Q: The target is a CZB domain-containing protein from Pseudomonas: MAGMYGEAQQMQREIDQSHLLSDVELANLQELTLKVTVYDRLLNPKPHSPLTLPDETECLFGQWYYSDQNQNQQRDADFRRMEVPHRLVHSSGQAALDAHGRGELEEALKHVGQMEDANAAVMRTVKGLLHARLQSPTGR

The starting minibinder is: SERQAERERELSRAALRVAIELFRLAERLAAEQRMARRSHGKNGSPPVQERRRGLIERLYDLAEFIARKIVARGADPEADREAERLLEEIARAR

Predicted complex (target, then binder):
């Protein structure tokens, strides 16, 4: 009987960690899907219609980031550091598509580089938040 | 032009990195799914397993899609060879 409280707490921590990992995996997939859309259009040799990417609030990562379940985390400086790079992923991806639609491949590739740099910054922060939560199961 | 060809090669190499990233994420999720099945609990429950399986399949599909477009463009022979190797790896993994 003395160990039942400790087992319940451990089960709850495992559920929390599993939920966090699932959110991180989904966020990563959504940003990769955005990049695939950009690269798919850039790899097409034919002229293409304008394509408007979803903005940073319309993607599933943005829906997670700005969701009510993360309102407490909006006070965390590390969590807030994702906002600007995440926005830049979307705006740079859009700028790349726009430049490509004008036939300006060199400009498009410059914007692709900006998009990839911003995505790396988001993923570094996500990774850091995951590590911090895994290092603090005892309430740190 | 020569500069245009250089830019086309650069684009193929950039796209290849994304295809490899997608494949490696799929491989990591597949390994985690095998671990979750063995451990039990909510991580191994049917809804979680089905969600994770769907993500793995989609990641392989996306990696294959980009790799095939790189090969079809034929802009960079080294990127083409790497993309063909990736297609073989995806086929073996699935």
């Amino acid at each position: 009987m003395a160990g039942m409280y400790g087992e319940a707490q451990q089960m709850q921590r495992e559920i929390d960690q599993s939920h966090l990992l699932s959110d991180v995996e989904l966020a990563n997939l959504q940003e990769l899907t955005l990049k695939v859309t950009v690269y798919d259009r850039l790899l097409n040799p034919k002229p293409h219609s304008p394509l408007t990417l979803p903005d940073e609030t319309e993607c599933l990562f943005g829906q997670w980031y700005y969701s009510d379940q993360n309102q407490n985390q909006q006070r965390d400086a590390d969590f807030r550091r994702m906002e600007v790079p995440h926005r830049l992923v979307h705006s740079s991806g859009q700028a790349a598509l726009d430049a490509h639609g004008r036939g300006e491949l060199e400009e498009a590739l410059k914007h692709v580089g900006q998009m990839e740099d911003a995505n790396a910054a988001v993923m570094r922060t996500v990774k850091g938040l995951l590590h911090a939560r895994l290092q603090s199961p005892t309430g740190r | 032009s020569e500069r245009q060809a250089e830019r086309e090669r650069e684009l193929s190499r950039a796209a290849l990195r994304v295809a490899i990233e997608l494949f490696r994420l799929a491989e990591r999720l597949a390994a985690e799914q095998r671990m979750a099945r063995r451990s039990h609990g909510k991580n191994g429950s049917p809804p979680v397993q089905e969600r994770r399986r769907g993500l793995i399949e989609r990641l392989y599909d996306l990696a294959e899609f980009i790799a095939r477009k790189i090969v079809a463009r034929g802009a960079d022979p080294e990127a083409d060879r790497e993309a063909e190797r990736l297609l073989e790896e995806i086929a073996r993994a699935r």

A: All structures and effects on binding here are a model's predictions, presumably reasonable but not measured.

Q: The first step is A14Y+A15Y+K69N. Both binder alanines touch target Y39, A15 also meets L43, and K69 forms a salt bridge with target D40. Does predicted binding improve over the parent, the best design so far?

A: No, it declines sharply, and no reliable pose emerges. Crowding by the tyrosines and loss of the bridge are plausible causes, but this step cannot separate them.

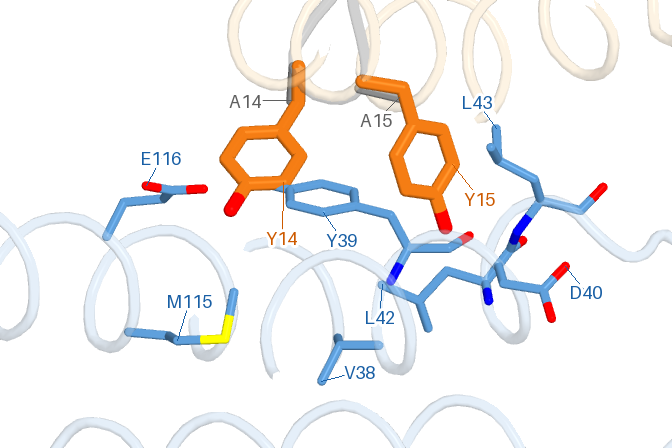
A14Y and A15Y are overlaid on the parent's pose near target Y39 and L43, with old side chains gray, new ones orange and target residues blue. Dashes in these pictures mark polar contacts in a single prediction; the text follows the consensus of the predictions, so the two can differ.

Q: Does K69L alone, replacing the lysine paired with target D40, count as a predicted gain?

A: No, it is a large loss, with no clear placement of the binder. Leucine cannot pair with aspartate, which suggests the salt bridge matters.

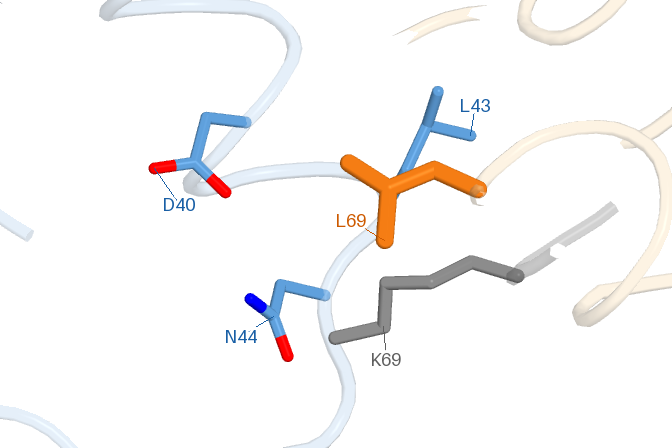
K69L is shown beside target D40, L43 and N44.

Q: In R51W+L55F+I66R, R51 has no steady partner, L55 grazes target L29, and I66 rests on target V36. Is this expected to harm binding?

A: Yes, severely, and the pose becomes uncertain. A charge against nonpolar V36 could be costly, though either new aromatic ring may contribute.

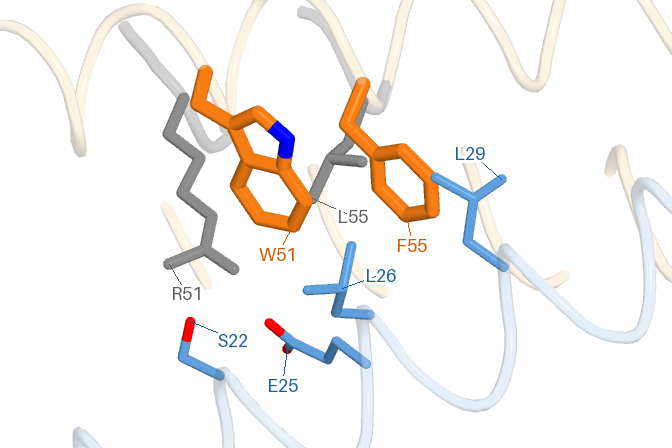
R51W and L55F are overlaid on the parent's pose near target S22, E25, L26 and L29.

Q: L11, in the binder's first helix, nestles among target Y39, L42, L43 and L109. Is L11A predicted to bind worse than the parent?

A: Yes, far worse, with no convincing pose. Alanine is probably too short to fill this hydrophobic patch.

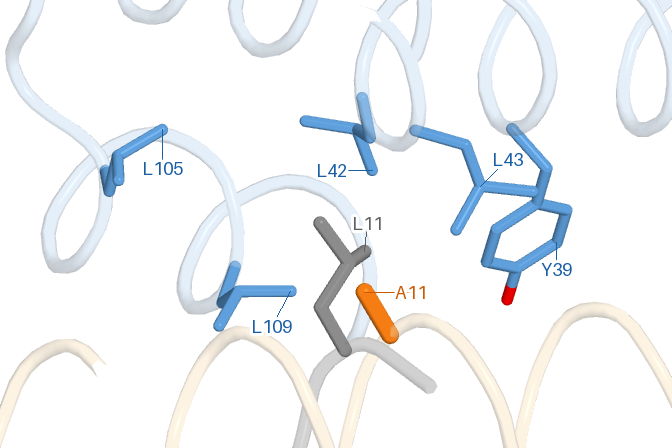
L11A is shown among target Y39, L42, L43 and L109.

Q: Binder A15 lies against target Y39 and L43. Does A15M make a better predicted binder?

A: No, a much poorer one, which the model cannot dock reliably. The helices may sit too close here for methionine.

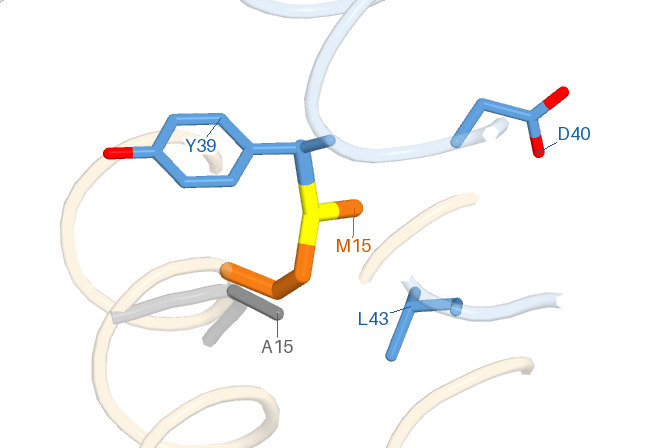
A15M is shown facing target Y39, D40 and L43.

Q: A15W replaces the same alanine against target Y39 and L43. Does computed binding improve?

A: No, it falls steeply, again without a dependable pose. Together with methionine, this suggests room for only a small side chain.

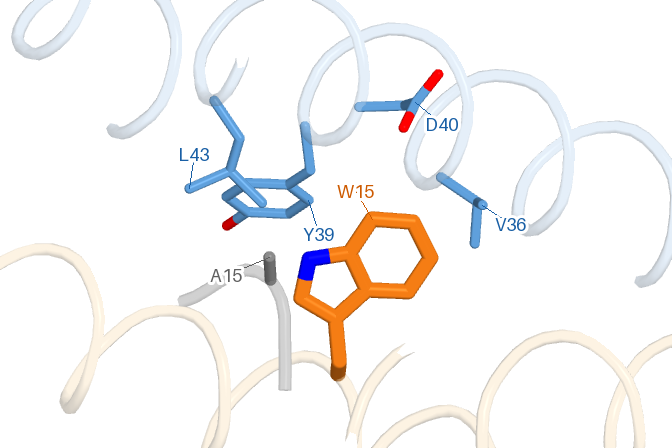
A15W is shown near target V36, Y39, D40 and L43.

Q: R73, in the binder's second helix, leans on target L43 and hydrogen-bonds to its backbone. Is R73L a predicted gain?

A: Yes, a large one, and it becomes the parent. L73 only brushes L43, and binder E8 eases off target L105, so the contacts don't explain the gain. Leucine may avoid the cost of holding a charge beside a nonpolar surface.

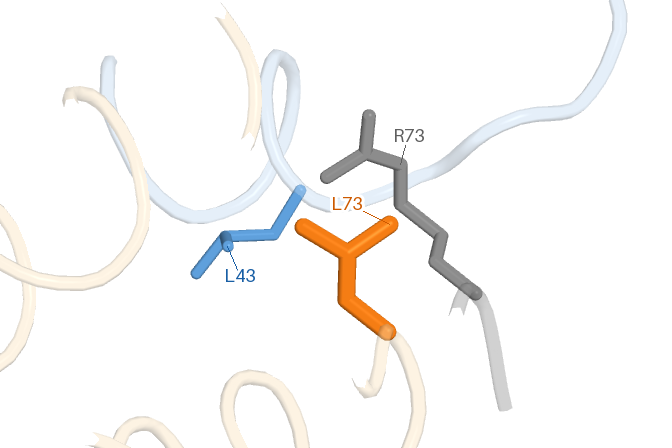
R73L is shown next to target L43.

Q: L11G removes the side chain lodged among target Y39, L42, L43 and L109. Is that deleterious in the model?

A: Yes, strongly, and no trustworthy pose remains. Like alanine, glycine presumably leaves the patch unfilled, and it may also loosen the helix.

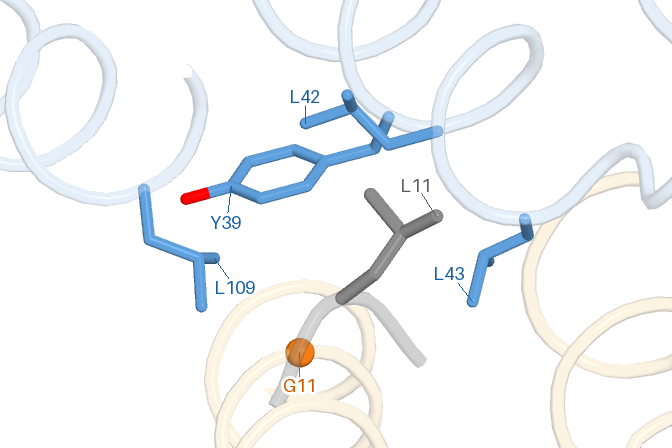
L11G is shown with target Y39, L42, L43 and L109.

Q: Binder A14 sits against target Y39. Is A14F expected to bind worse than the parent?

A: Yes, much worse, although phenylalanine keeps Y39 and reaches target L109 and V112. The added contacts don't account for a loss; perhaps the ring prevents close seating of the helix.

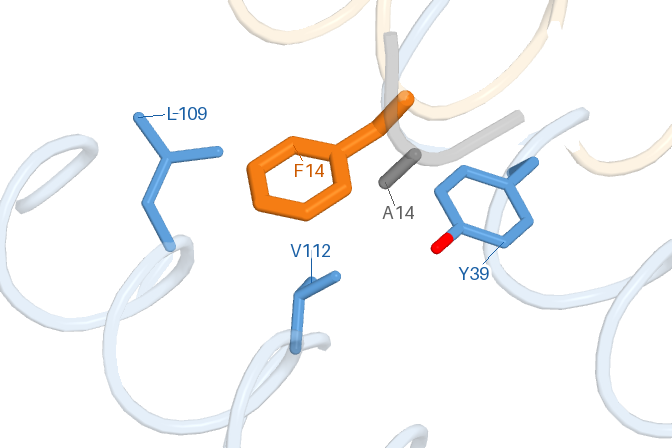
A14F is shown against target Y39, L109 and V112.

Q: In R28K+E32L+L62I, R28 forms a salt bridge with target E25, E32 sits near that same negative charge, and L62 touches target M4. Is this a better predicted binder?

A: No, a far poorer one, with its placement unresolved. A disturbed bridge or isoleucine's different branching might outweigh any relief of repulsion, but no single change can be blamed.

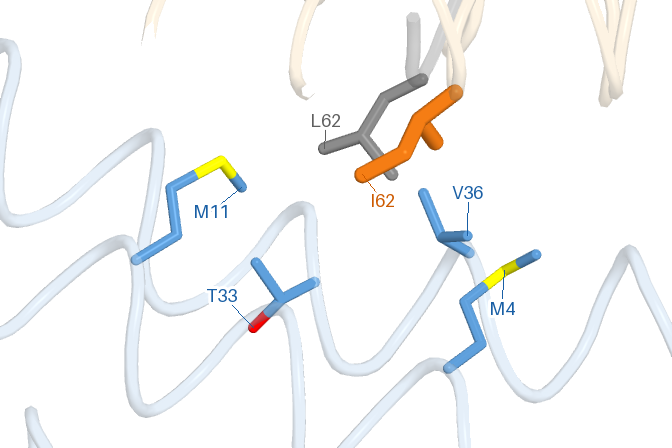
L62I is shown with target M4, M11, T33 and V36.

Q: In E8F+R58F+L73Q, E8 grazes target L105, R58 touches target M11 and pairs with E14, and L73 brushes target L43. Does modelled binding improve?

A: No, it declines. F8 settles on L105, F58 meets target A8 and M11, and Q73 skims target L43 and P45. Binder V18 gains target K35, but A15 and K69 lose their packing against L43. That loss or the missing salt bridge may be responsible.

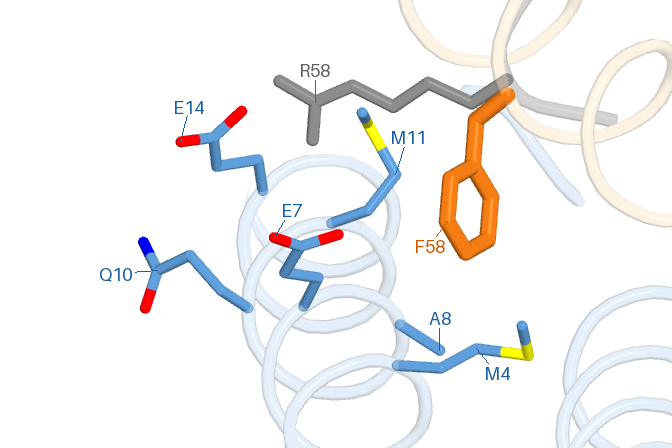
R58F is shown near target A8, M11 and E14.

Q: L11F changes the leucine contacting target Y39, L42, L43 and L109. Is it a predicted gain?

A: No, a large loss. Phenylalanine keeps only L42 and L109, the pose shifts, and the binder's second helix loses contacts with target M4 and M11. With smaller residues also faring badly, this patch seems to need leucine's size and shape.

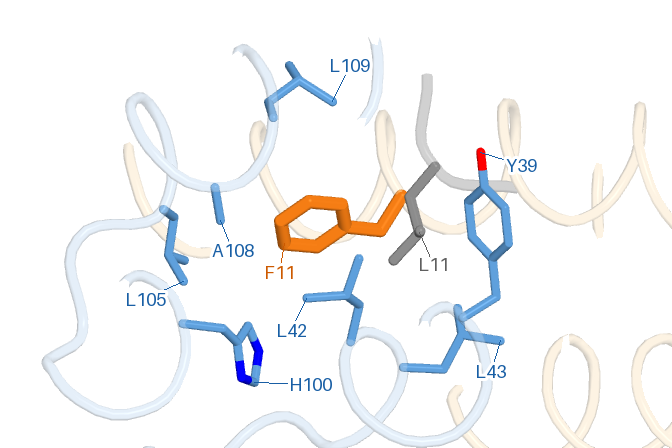
L11F is shown among target Y39, L42, L43 and L109.

Q: Binder L25 lightly touches target L29. Is L25I expected to be deleterious?

A: No, it is neutral, and the parent stays. I25 skims target N28, L29 and L32; binder L59 gains target L29, while A15 loses target L43. Such glancing contact at position 25 probably tolerates either shape.

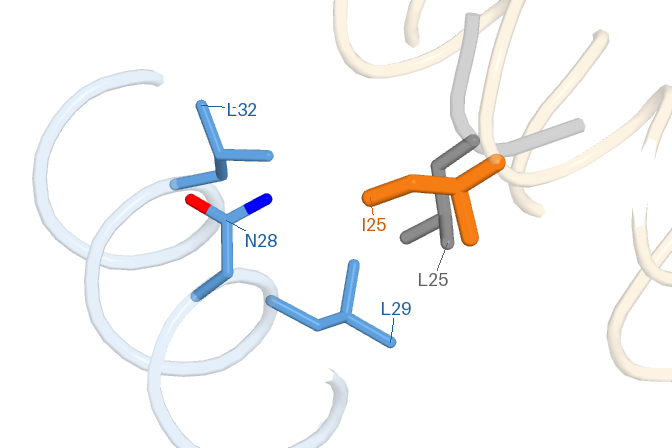
L25I is shown beside target N28, L29 and L32.

Q: In Q4I+R28K+I66F, Q4 grazes target L105, R28 pairs with target E25, and I66 rests on target V36. Is predicted binding worse?

A: Yes, far worse, with no credible pose. Phenylalanine may crowd V36, but R28K also appears in an earlier losing step, and neither is tested alone.

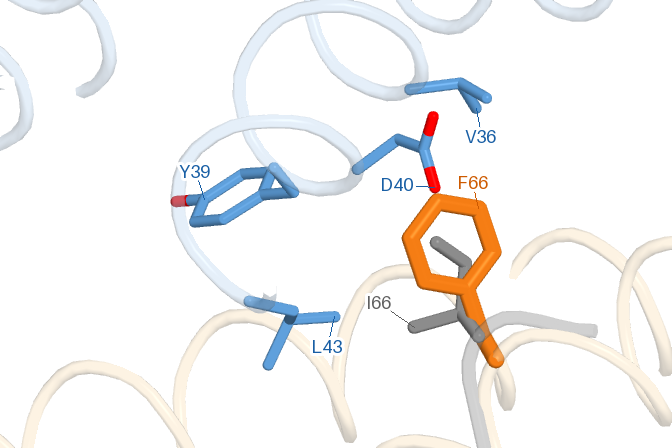
I66F is shown near target V36, Y39, D40 and L43.

Q: Binder R7 lies across target L105, E106 and L109. Is R7L a better predicted binder?

A: Yes, and it joins R73L in the parent. L7 keeps those neighbors, and the two target leucines probably favor a nonpolar partner. The pose also shifts: binder E10 meets target L109, R51 hydrogen-bonds to target S22, and E21 leaves target L32 and nears the like-charged E116. Contacts with target I15 and L21 are lost.

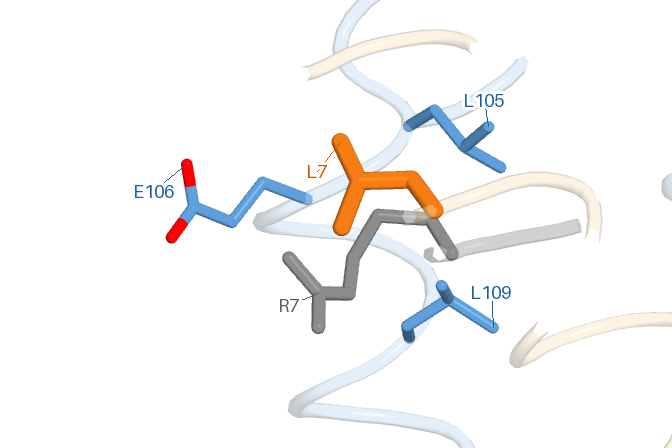
R7L is shown against target L105, E106 and L109.

Q: Binder V18 touches target Y39. Does V18L improve computed binding?

A: No, it is on a par, so the parent is kept. The longer leucine also reaches target K35 and V36, apparently without net benefit.

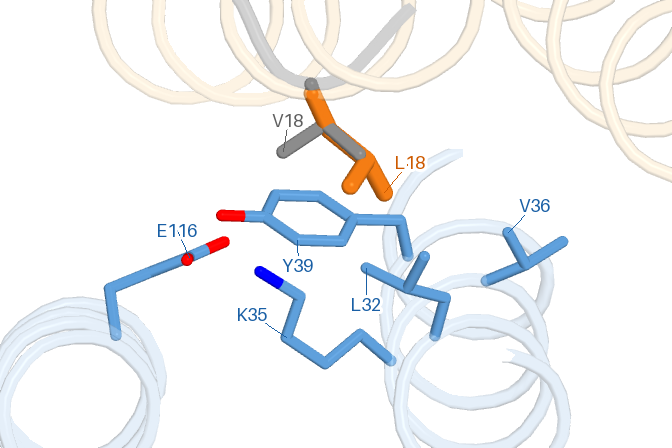
V18L is shown with target K35, V36 and Y39.

Q: N43 sits in a binder loop with no lasting target contact. Is N43D a predicted gain?

A: No, it is neutral and is not carried forward. D43 finds no steady partner either, which likely explains the indifference, although binder R51 loses its hydrogen bond to target S22.

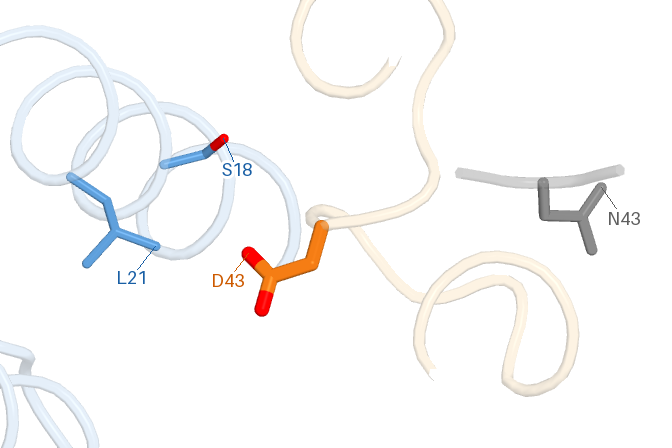
N43D is shown with target S18 and L21, the old binder overlaid on the new pose.

Q: In V18L+L25E+L55I, V18 touches target Y39, L25 skims target N28 and L32, and L55 rests on target E25 and L29. Is this expected to harm binding?

A: No, it is advantageous and becomes the parent. L18 adds target K35 and V36, I55 adds target L26, and binder E25 just brushes N28. Binder L29, V48 and L62 gain target E25, S22 and T33, respectively, while L11 loses packing against target Y39, and R51 against S22. Broader packing may explain the gain. Since V18L alone is neutral, the other changes or the combination presumably matter.

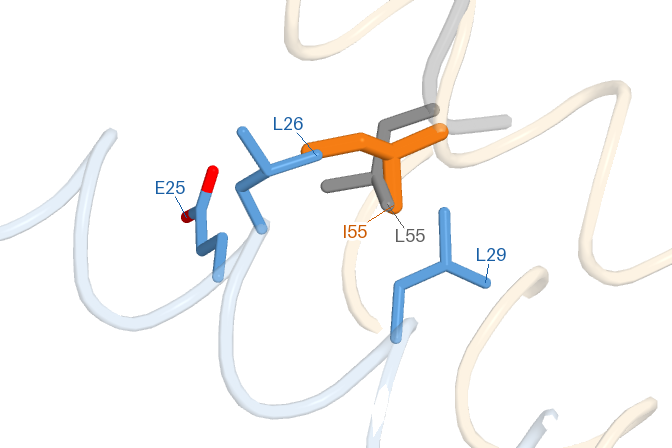
L55I is shown against target E25, L26 and L29.

Q: Which design is best overall?

A: The one carrying R7L+V18L+L25E+L55I+R73L, which has a confidently modelled interface and is predicted to bind far better than the start: SERQAELERELSRAALRLAIELFREAERLAAEQRMARRSHGKNGSPPVQERRRGIIERLYDLAEFIARKIVALGADPEADREAERLLEEIARAR

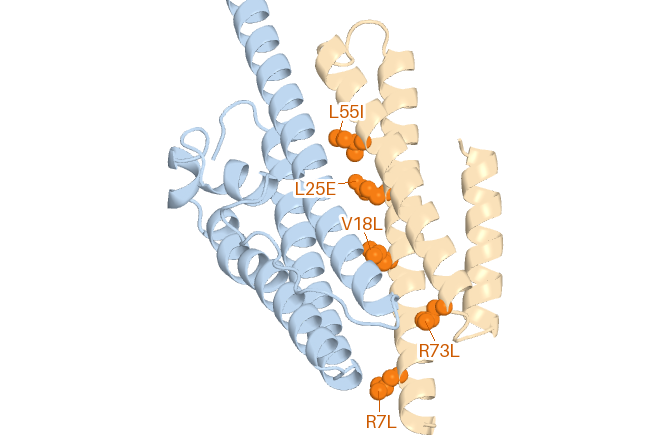
The final complex is shown with the target pale blue, the binder pale orange and side chains that differ from the start as orange spheres.

Q: What does this target want from a binder?

A: The predictions favor two helices with closely fitted nonpolar side chains. On the first, leucines at 7 and 11 cover target L42, L43, L105 and L109, alanines at 14 and 15 sit against target Y39, and valine or leucine suits 18. On the second, I55, L59, L62, F65 and I66 line the target helix bearing L29, T33 and V36, though their individual contributions are untested. Leucine is strongly preferred to arginine at 73.

Among charged contacts, binder K69 with target D40 has the clearest support. Binder R3, E21, R51 and R52 also pair with target E106, K35, D23 and E25, respectively.

The predictions argue against enlarging 14 or 15, making 11 tiny or aromatic, and removing the charge at 69. Arginine or phenylalanine at 66 is also suspect, though only from combined changes.